Q: A methionine lies on a helix in this site on a Sphingobium glyoxalase, with phenylalanines on a strand nearby. The binder is a helical minibinder of 71 residues.

The target sequence: MTLLTFGQPDDGIIQMAYTVPDLDAAMQSFTADLHVGPWFVFRQLSGPNPLYRGARSHARNDIALGFAGHMQIELIQPLDDKPSVYQETIAVNGHGFHHFGVATRTFDRACAAHSAKGYDLAFTDAVEGVGRIAYFDTRGVLPGMLELIEASSELEALFGMIHAASVDWDGRCPVREIPSGDRI

The starting design: SKKEKERKKAKKLLKRIEDEINETIKKGGDKYKLPAAVLRLWLEITKYKNADPEVIERAKELLAEAEKLAK

In silico complex, binder last:
Amino acid sequence: MTLLTFGQPDDGIIQMAYTVPDLDAAMQSFTADLHVGPWFVFRQLSGPNPLYRGARSHARNDIALGFAGHMQIELIQPLDDKPSVYQETIAVNGHGFHHFGVATRTFDRACAAHSAKGYDLAFTDAVEGVGRIAYFDTRGVLPGMLELIEASSELEALFGMIHAASVDWDGRCPVREIPSGDRI
Amino acid sequence: SKKEKERKKAKKLLKRIEDEINETIKKGGDKYKLPAAVLRLWLEITKYKNADPEVIERAKELLAEAEKLAK
């Protein structure tokens, strides 16, 4: 088994993701009760070409990433009611578990394999300069959707840094906001 | 040219990363916020496909260093 630089298997599950109504409250509860942290927070995250079931998405979300050991926990707060892969599951089941994340160095091959299995491609986007993402609607077989995450060297550096922050974490500064200003 | 503008922007961002780290060390800044501050700048650098390879590699090294300093 080949490991990524943050200690997770290539092509294996590395993330569990949840939609939440209040991101700050959810981070506080996961830290206090489940000892997950620190959290790296990306406010109003959107990539360059978000496509929800083939149509451009205008939905905005806040996202927090933290590690529980080697498992990444993603918390997602939708900021509006616009159609999205998150709002569609909230409409059916309310807030809660949304998807498994799998990081892969063979992104195009993995996408083709899931399409060949007949899973609908529910959402695609990218983290500019880092890598692509694709959500497949696996809910007929799994208790959630499946996100494929392109494991570029940049993704490994990003997730590796967040994971390393969780190792022997002393509990200080549990919420680490990524600055979102335009002044770069 | 556009390529040269990207090279200059990436070098300027690398300098800002170095300044963030050095300021935190010298002035006793909040070390726990350093990784997030550096990560933002690093994410901007990764968008410049025409950046010099040495700038990209150095920025990645500094991202890892920022995390180590926050330990």
């Amino acid at each position: 088994m080949t490991l990524l630089t943050f200690g997770q298997p290539d092509d294996g599950i590395i993330q569990m993701a949840y939609t939440v109504p209040d991101l700050d409250a959810a981070m506080q509860s996961f830290t206090a009760d489940l000892h997950v942290g620190p959290w790296f927070v990306f406010r109003q995250l959107s990539g360059p070409n978000p496509l929800y079931r083939g149509a451009r998405s205008h939905a905005r979300n806040d996202i927090a990433l933290g590690f529980a050991g080697h498992m990444q926990i993603e918390l997602i707060q939708p900021l509006d009611d616009k159609p999205s892969v998150y709002q569609e599951t909230i409409a059916v089941n309310g807030h809660g578990f949304h998807h498994f994340g799998v990081a892969t160095r063979t992104f195009d091959r993995a996408c083709a394999a899931h399409s060949a299995k007949g899973y609908d491609l529910a959402f695609t986007d990218a983290v500019e300069g880092v890598g692509r993402i694709a959500y497949f609607d696996t809910r007929g077989v799994l208790p959630g959707m499946l996100e494929l995450i392109e494991a570029s060297s940049e993704l490994e550096a990003l997730f590796g840094m967040i994971h390393a922050a969780s190792v022997d974490w002393d509990g200080r500064c549990p919420v680490r906001e990524i600055p979102s200003g335009d002044r770069i | 040219s556009k390529k040269e503008k990207e090279r200059k922007k990436a070098k300027k961002l690398l300098k800002r990363i170095e300044d963030e780290i050095n300021e935190t060390i010298k002035k006793g800044g909040d070390k726990y916020k350093l990784p997030a501050a550096v990560l933002r700048l690093w994410l901007e650098i990764t968008k410049y496909k025409n950046a010099d390879p040495e700038v990209i590699e150095r920025a990645k090294e500094l991202l890892a260093e920022a995390e180590k300093l926050a330990k």

What kind of evidence is there?

A: Every structure is computed, and every verdict on binding is a prediction from the modeled interface, not a measurement.

Q: What does the first trial, L13I/Y32K/L39Y, do?

A: It scores far below the start, with no reliable pose. Binder Leu13 originally touches target Ile184, Tyr32 hydrogen-bonds to target Asp170, and Leu39 nestles among target Phe42, Leu158, Met161 and Ile178. Tyrosine may crowd that greasy patch, but no replacement is isolated.

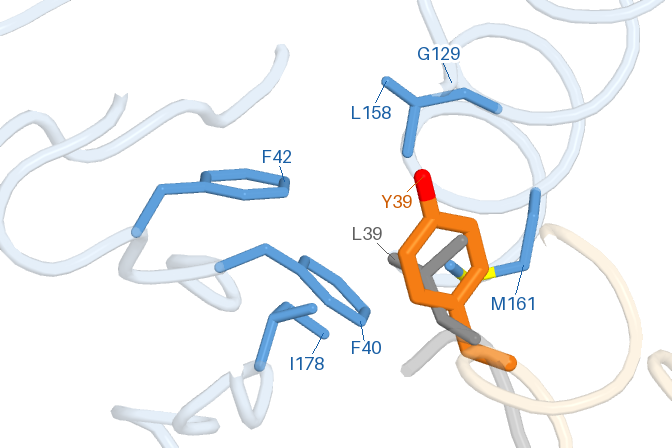
L39Y near target Phe42, Leu158, Met161 and Ile178, with the old side chain gray, the new orange and the target's residues blue. The close-ups each come from a single predicted structure, whose polar contacts are dashed; a bond that most other predictions lack is treated as absent in the text.

Q: And R40V/L41P/K47R, in the second helix?

A: These are predicted to be severely damaging, and the placement becomes uncertain. Valine cannot make binder Arg40's hydrogen bond to the target Gly181 backbone, and proline probably disrupts the helix. Arginine keeps the charge of Lys47 beside target Glu128.

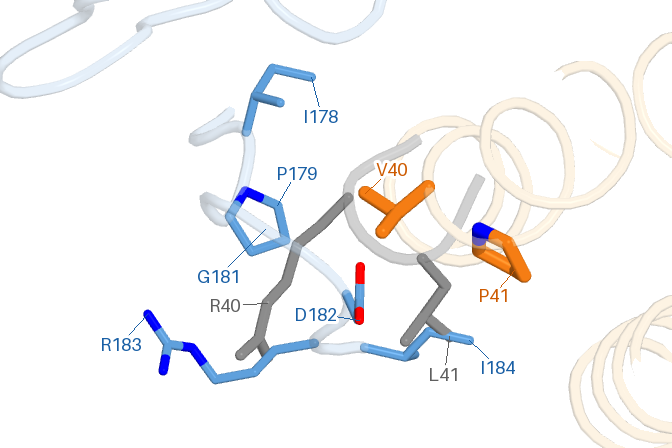
R40V and L41P near target Ile178, Pro179, Gly181 and Ile184.

Q: What about Y32S alone?

A: It underperforms the start in silico. Serine still touches target Cys173, but loses the hydrogen bond to Asp170 and the contact with Arg172. Contacts shift elsewhere too, though tyrosine's reach toward this loop seems to matter.

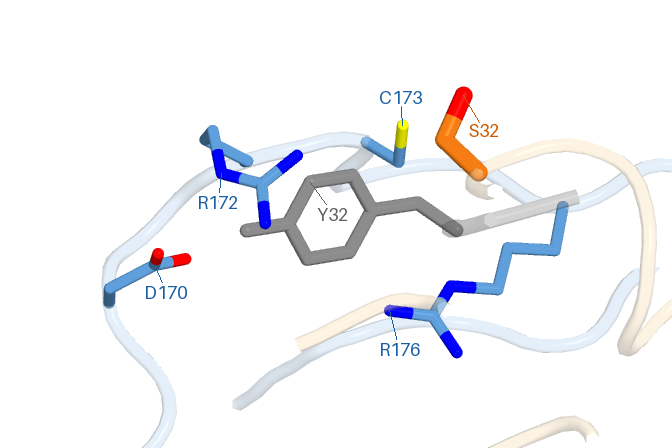
Y32S near target Asp170, Arg172 and Cys173.

Q: How does A36F/L43I/K71Q fare?

A: Predicted affinity is much lower, and no convincing complex forms. Binder Ala36 lies against target Arg176 and Ile178, where a ring may not fit. The trial also alters Leu43, which only grazes the target, and Lys71, which hydrogen-bonds to the backbone of target Ala164 and Val167.

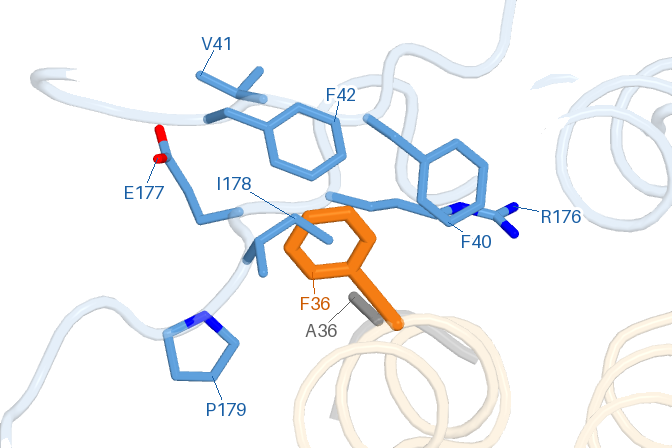
A36F, laid onto the earlier design's pose, near target Phe40, Arg176 and Ile178.

Q: And A36Y by itself?

A: It is predicted to be strongly deleterious. One ring in place of alanine's methyl group is enough to unsettle the pose, suggesting little room against target Arg176 and Ile178. Crowding could explain the previous trial too.

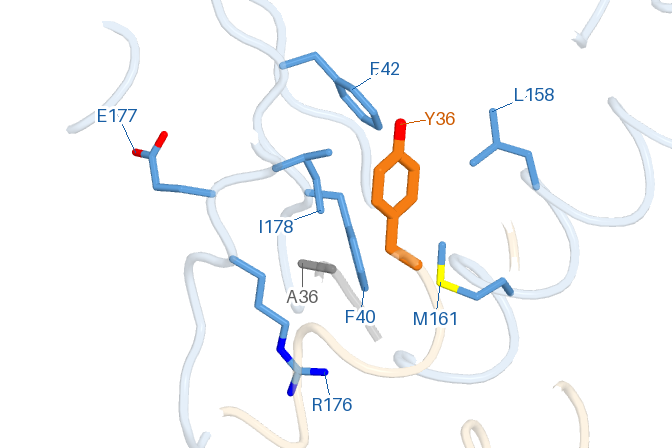
A36Y near target Phe40, Arg176 and Ile178.

Q: What does N22D do in the first helix?

A: It outperforms the start in silico and becomes the best design so far. Neither asparagine nor aspartate holds a lasting contact with the target. Binder Trp42 newly touches target Val130, but the contacts do not really explain the gain.

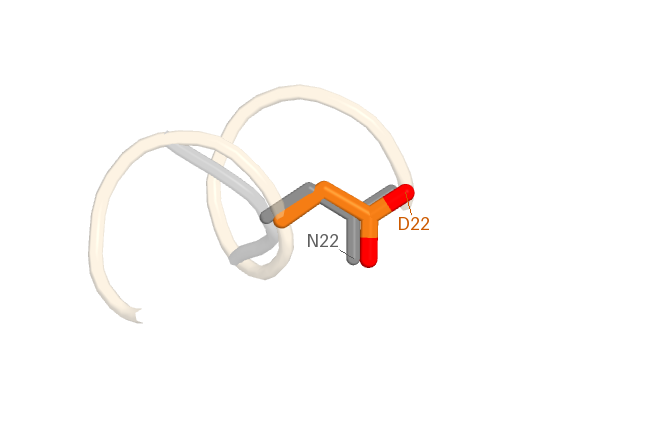
N22D, with no target residue close enough to be drawn.

Q: With Asp22 kept, what about R16Y/Y32W/E67D?

A: This scores far below the best design so far, without a dependable pose. Binder Arg16 had touched target Ile184. Tryptophan lacks the hydroxyl Tyr32 offers target Asp170, and aspartate may be too short for Glu67's salt bridge to target Arg176. Any of these could contribute.

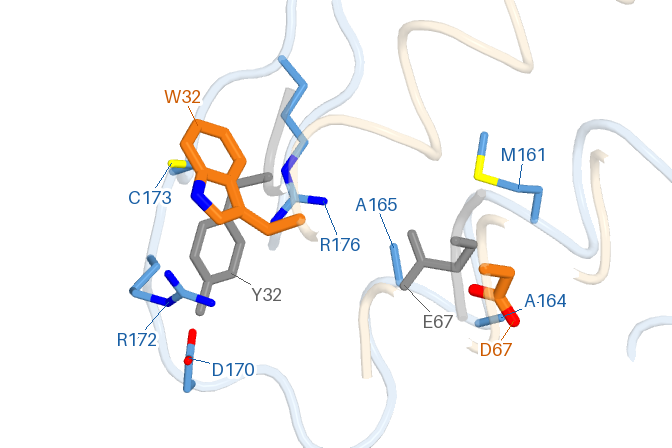
E67D and Y32W near target Met161, Asp170, Arg172 and Arg176.

Q: What happens with W42F, in the second helix?

A: It is predicted to be beneficial, and is carried forward. Tryptophan touches target Val130, Glu154 and Leu158, while phenylalanine keeps only Glu154. However, binder Pro35 gains target Met161 and Ala36 gains target Phe40, so the smaller ring may let the helix seat better.

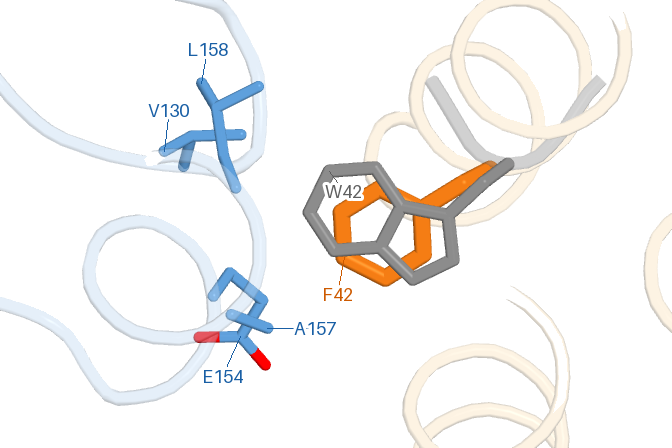
W42F near target Val130, Glu154 and Leu158.

Q: And F42I at that same position?

A: Predicted affinity is far lower. The contact with target Glu154 gives way to an uncertain pose. Both aromatic residues support a complex, so a flat ring may matter here, or isoleucine's branching may suit the helix poorly.

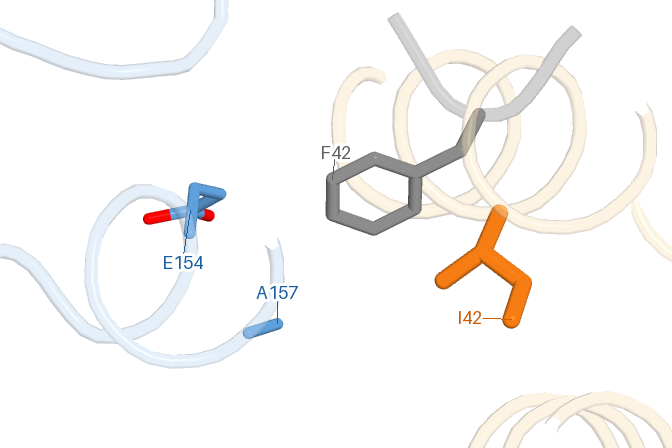
F42I near target Glu154 and Ala157.

Q: How about Y32W/P35R/K60R?

A: The combination badly underperforms the Asp22, Phe42 design in silico, with no settled placement. Besides removing Tyr32's hydroxyl, it puts a long, charged residue where binder Pro35 meets nonpolar target Phe40 and Met161. It also alters Lys60, which bonds to target Ser153 and Glu154. Their separate costs are unknown.

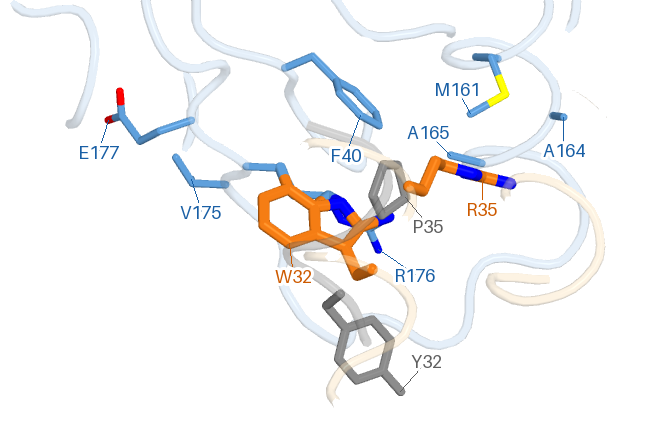
Y32W and P35R near target Phe40, Met161 and Arg176.

Q: What does K47W do?

A: It scores below the best design so far. Tryptophan rests on target Glu128 as lysine does, and binder Thr46 and Glu67 even gain hydrogen bonds to the target backbone. Losing a positive charge beside an acidic residue plausibly outweighs them.

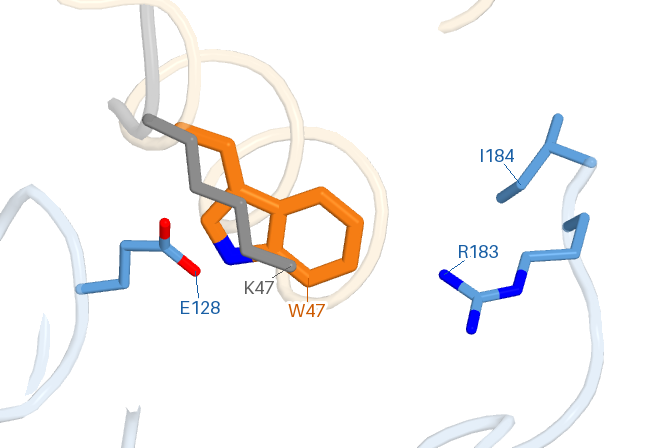
K47W near target Glu128, Arg183 and Ile184.

Q: And its neighbor, T46V?

A: It is predicted to be neutral, and is not kept. Valine resembles threonine in shape and makes the same contacts with target Gly129 and Glu154, so the hydroxyl appears dispensable in this design.

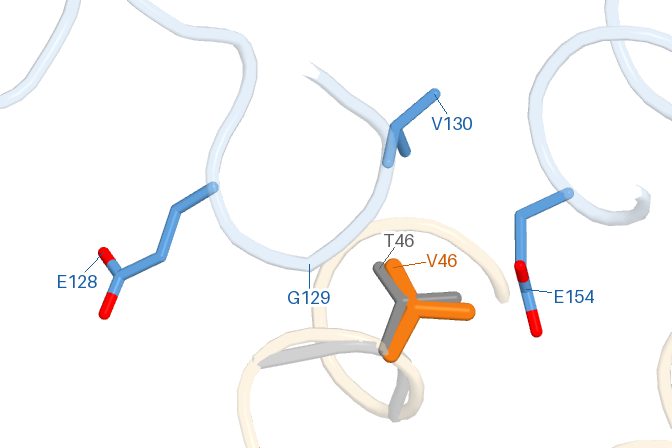
T46V near target Gly129 and Glu154.

Q: What comes of K33M/L39A/E44D?

A: Together they are predicted to be advantageous, giving a new best design so far. Binder Met33 lies on target Cys173 and Arg176, where lysine had no stable contact. Ala39 keeps target Ile178 but gives up Phe42, Leu158 and Met161. Asp44 comes near target Glu128, a potentially repulsive pairing, while binder Arg40 gains a salt bridge to that glutamate and a hydrogen bond to the Pro179 backbone. The helix may be reseating, but no single replacement can be credited.

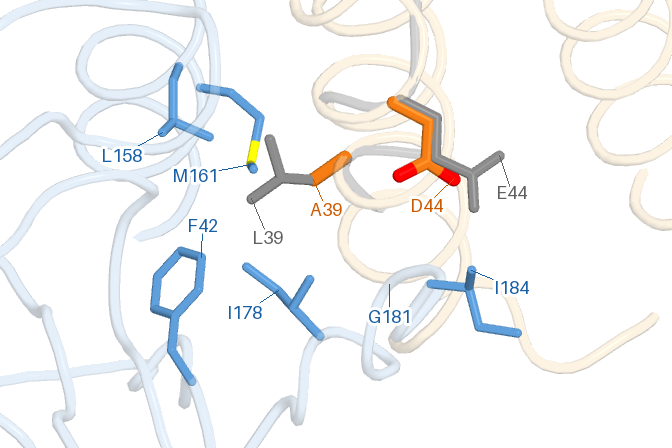
L39A and E44D near target Phe42, Leu158, Met161 and Ile178.

Q: From there, what about R40I/L63F/E67L?

A: It scores far lower, and no trustworthy pose remains. Isoleucine cannot reproduce binder Arg40's bonds to target Glu128 and Pro179, a likely cost. Leu63 and Glu67 both touch target Met161, so changes there may also contribute.

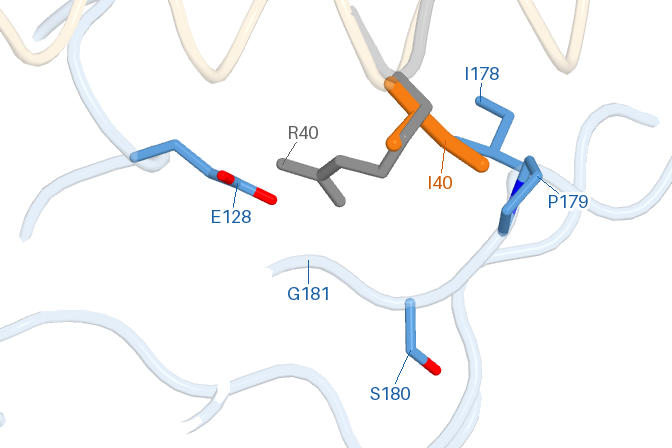
R40I, laid onto the earlier design's pose, near target Glu128, Pro179 and Gly181.

Q: And L63F alone, in the third helix?

A: Predicted affinity is lower than for the best design so far, though the drop is smaller than with all three replacements. The ring adds target Ala157 and Leu158 to leucine's Met161 contact, yet binder Pro35, Ala39 and Leu43 lose their respective contacts with target Phe40, Ile178 and Glu128. Extra bulk may lever the second helix away.

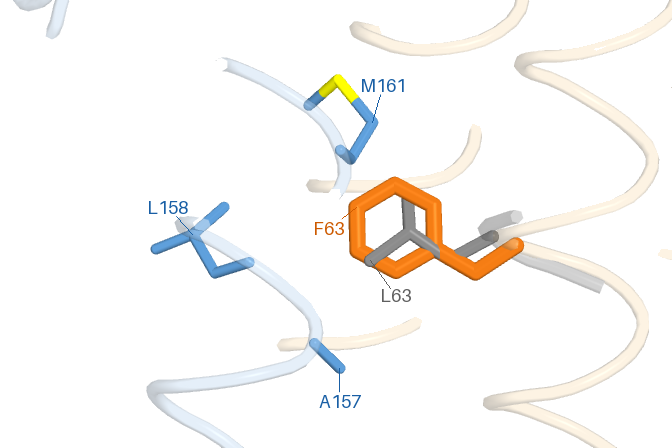
L63F near target Ala157, Leu158 and Met161.

Q: Which design is best overall?

A: The one carrying N22D/K33M/L39A/W42F/E44D, which scores far above the start and has a confidently modeled interface.

Its sequence: SKKEKERKKAKKLLKRIEDEIDETIKKGGDKYMLPAAVARLFLDITKYKNADPEVIERAKELLAEAEKLAK

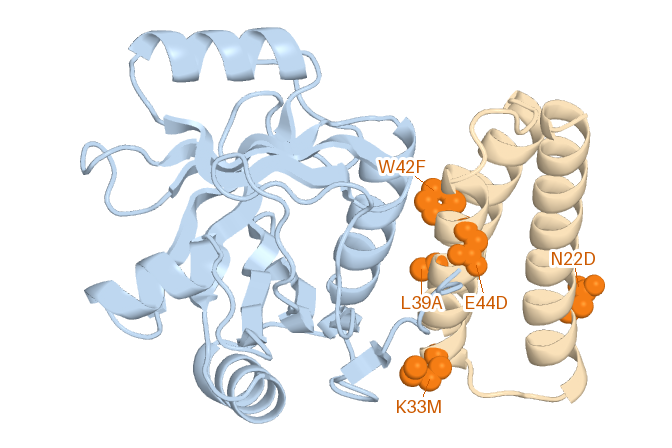
The final complex, target pale blue and binder pale orange, with side chains that differ from the start as orange spheres.

Q: What does this target want from a binder?

A: The predictions favor an interface carried by the second helix and supported by the third. On the binder, they favor tyrosine at 32 to reach target Asp170, a small residue at 36 against Arg176 and Ile178, phenylalanine at 42 beside Glu154, and leucine at 63 on Met161. Positive Arg40 and Lys47 suit target Glu128, although Arg40 is never changed alone. Met33 and Ala39 are favored only as a group with Asp44, and Pro35, Lys60, Glu67 and Lys71 make contacts whose individual worth is untested.

The predictions argue against rings at 36, 47 or 63, serine at 32, isoleucine at 42 and probably proline in the middle of the second helix. A larger side chain that touches more of the target can still lower predicted affinity.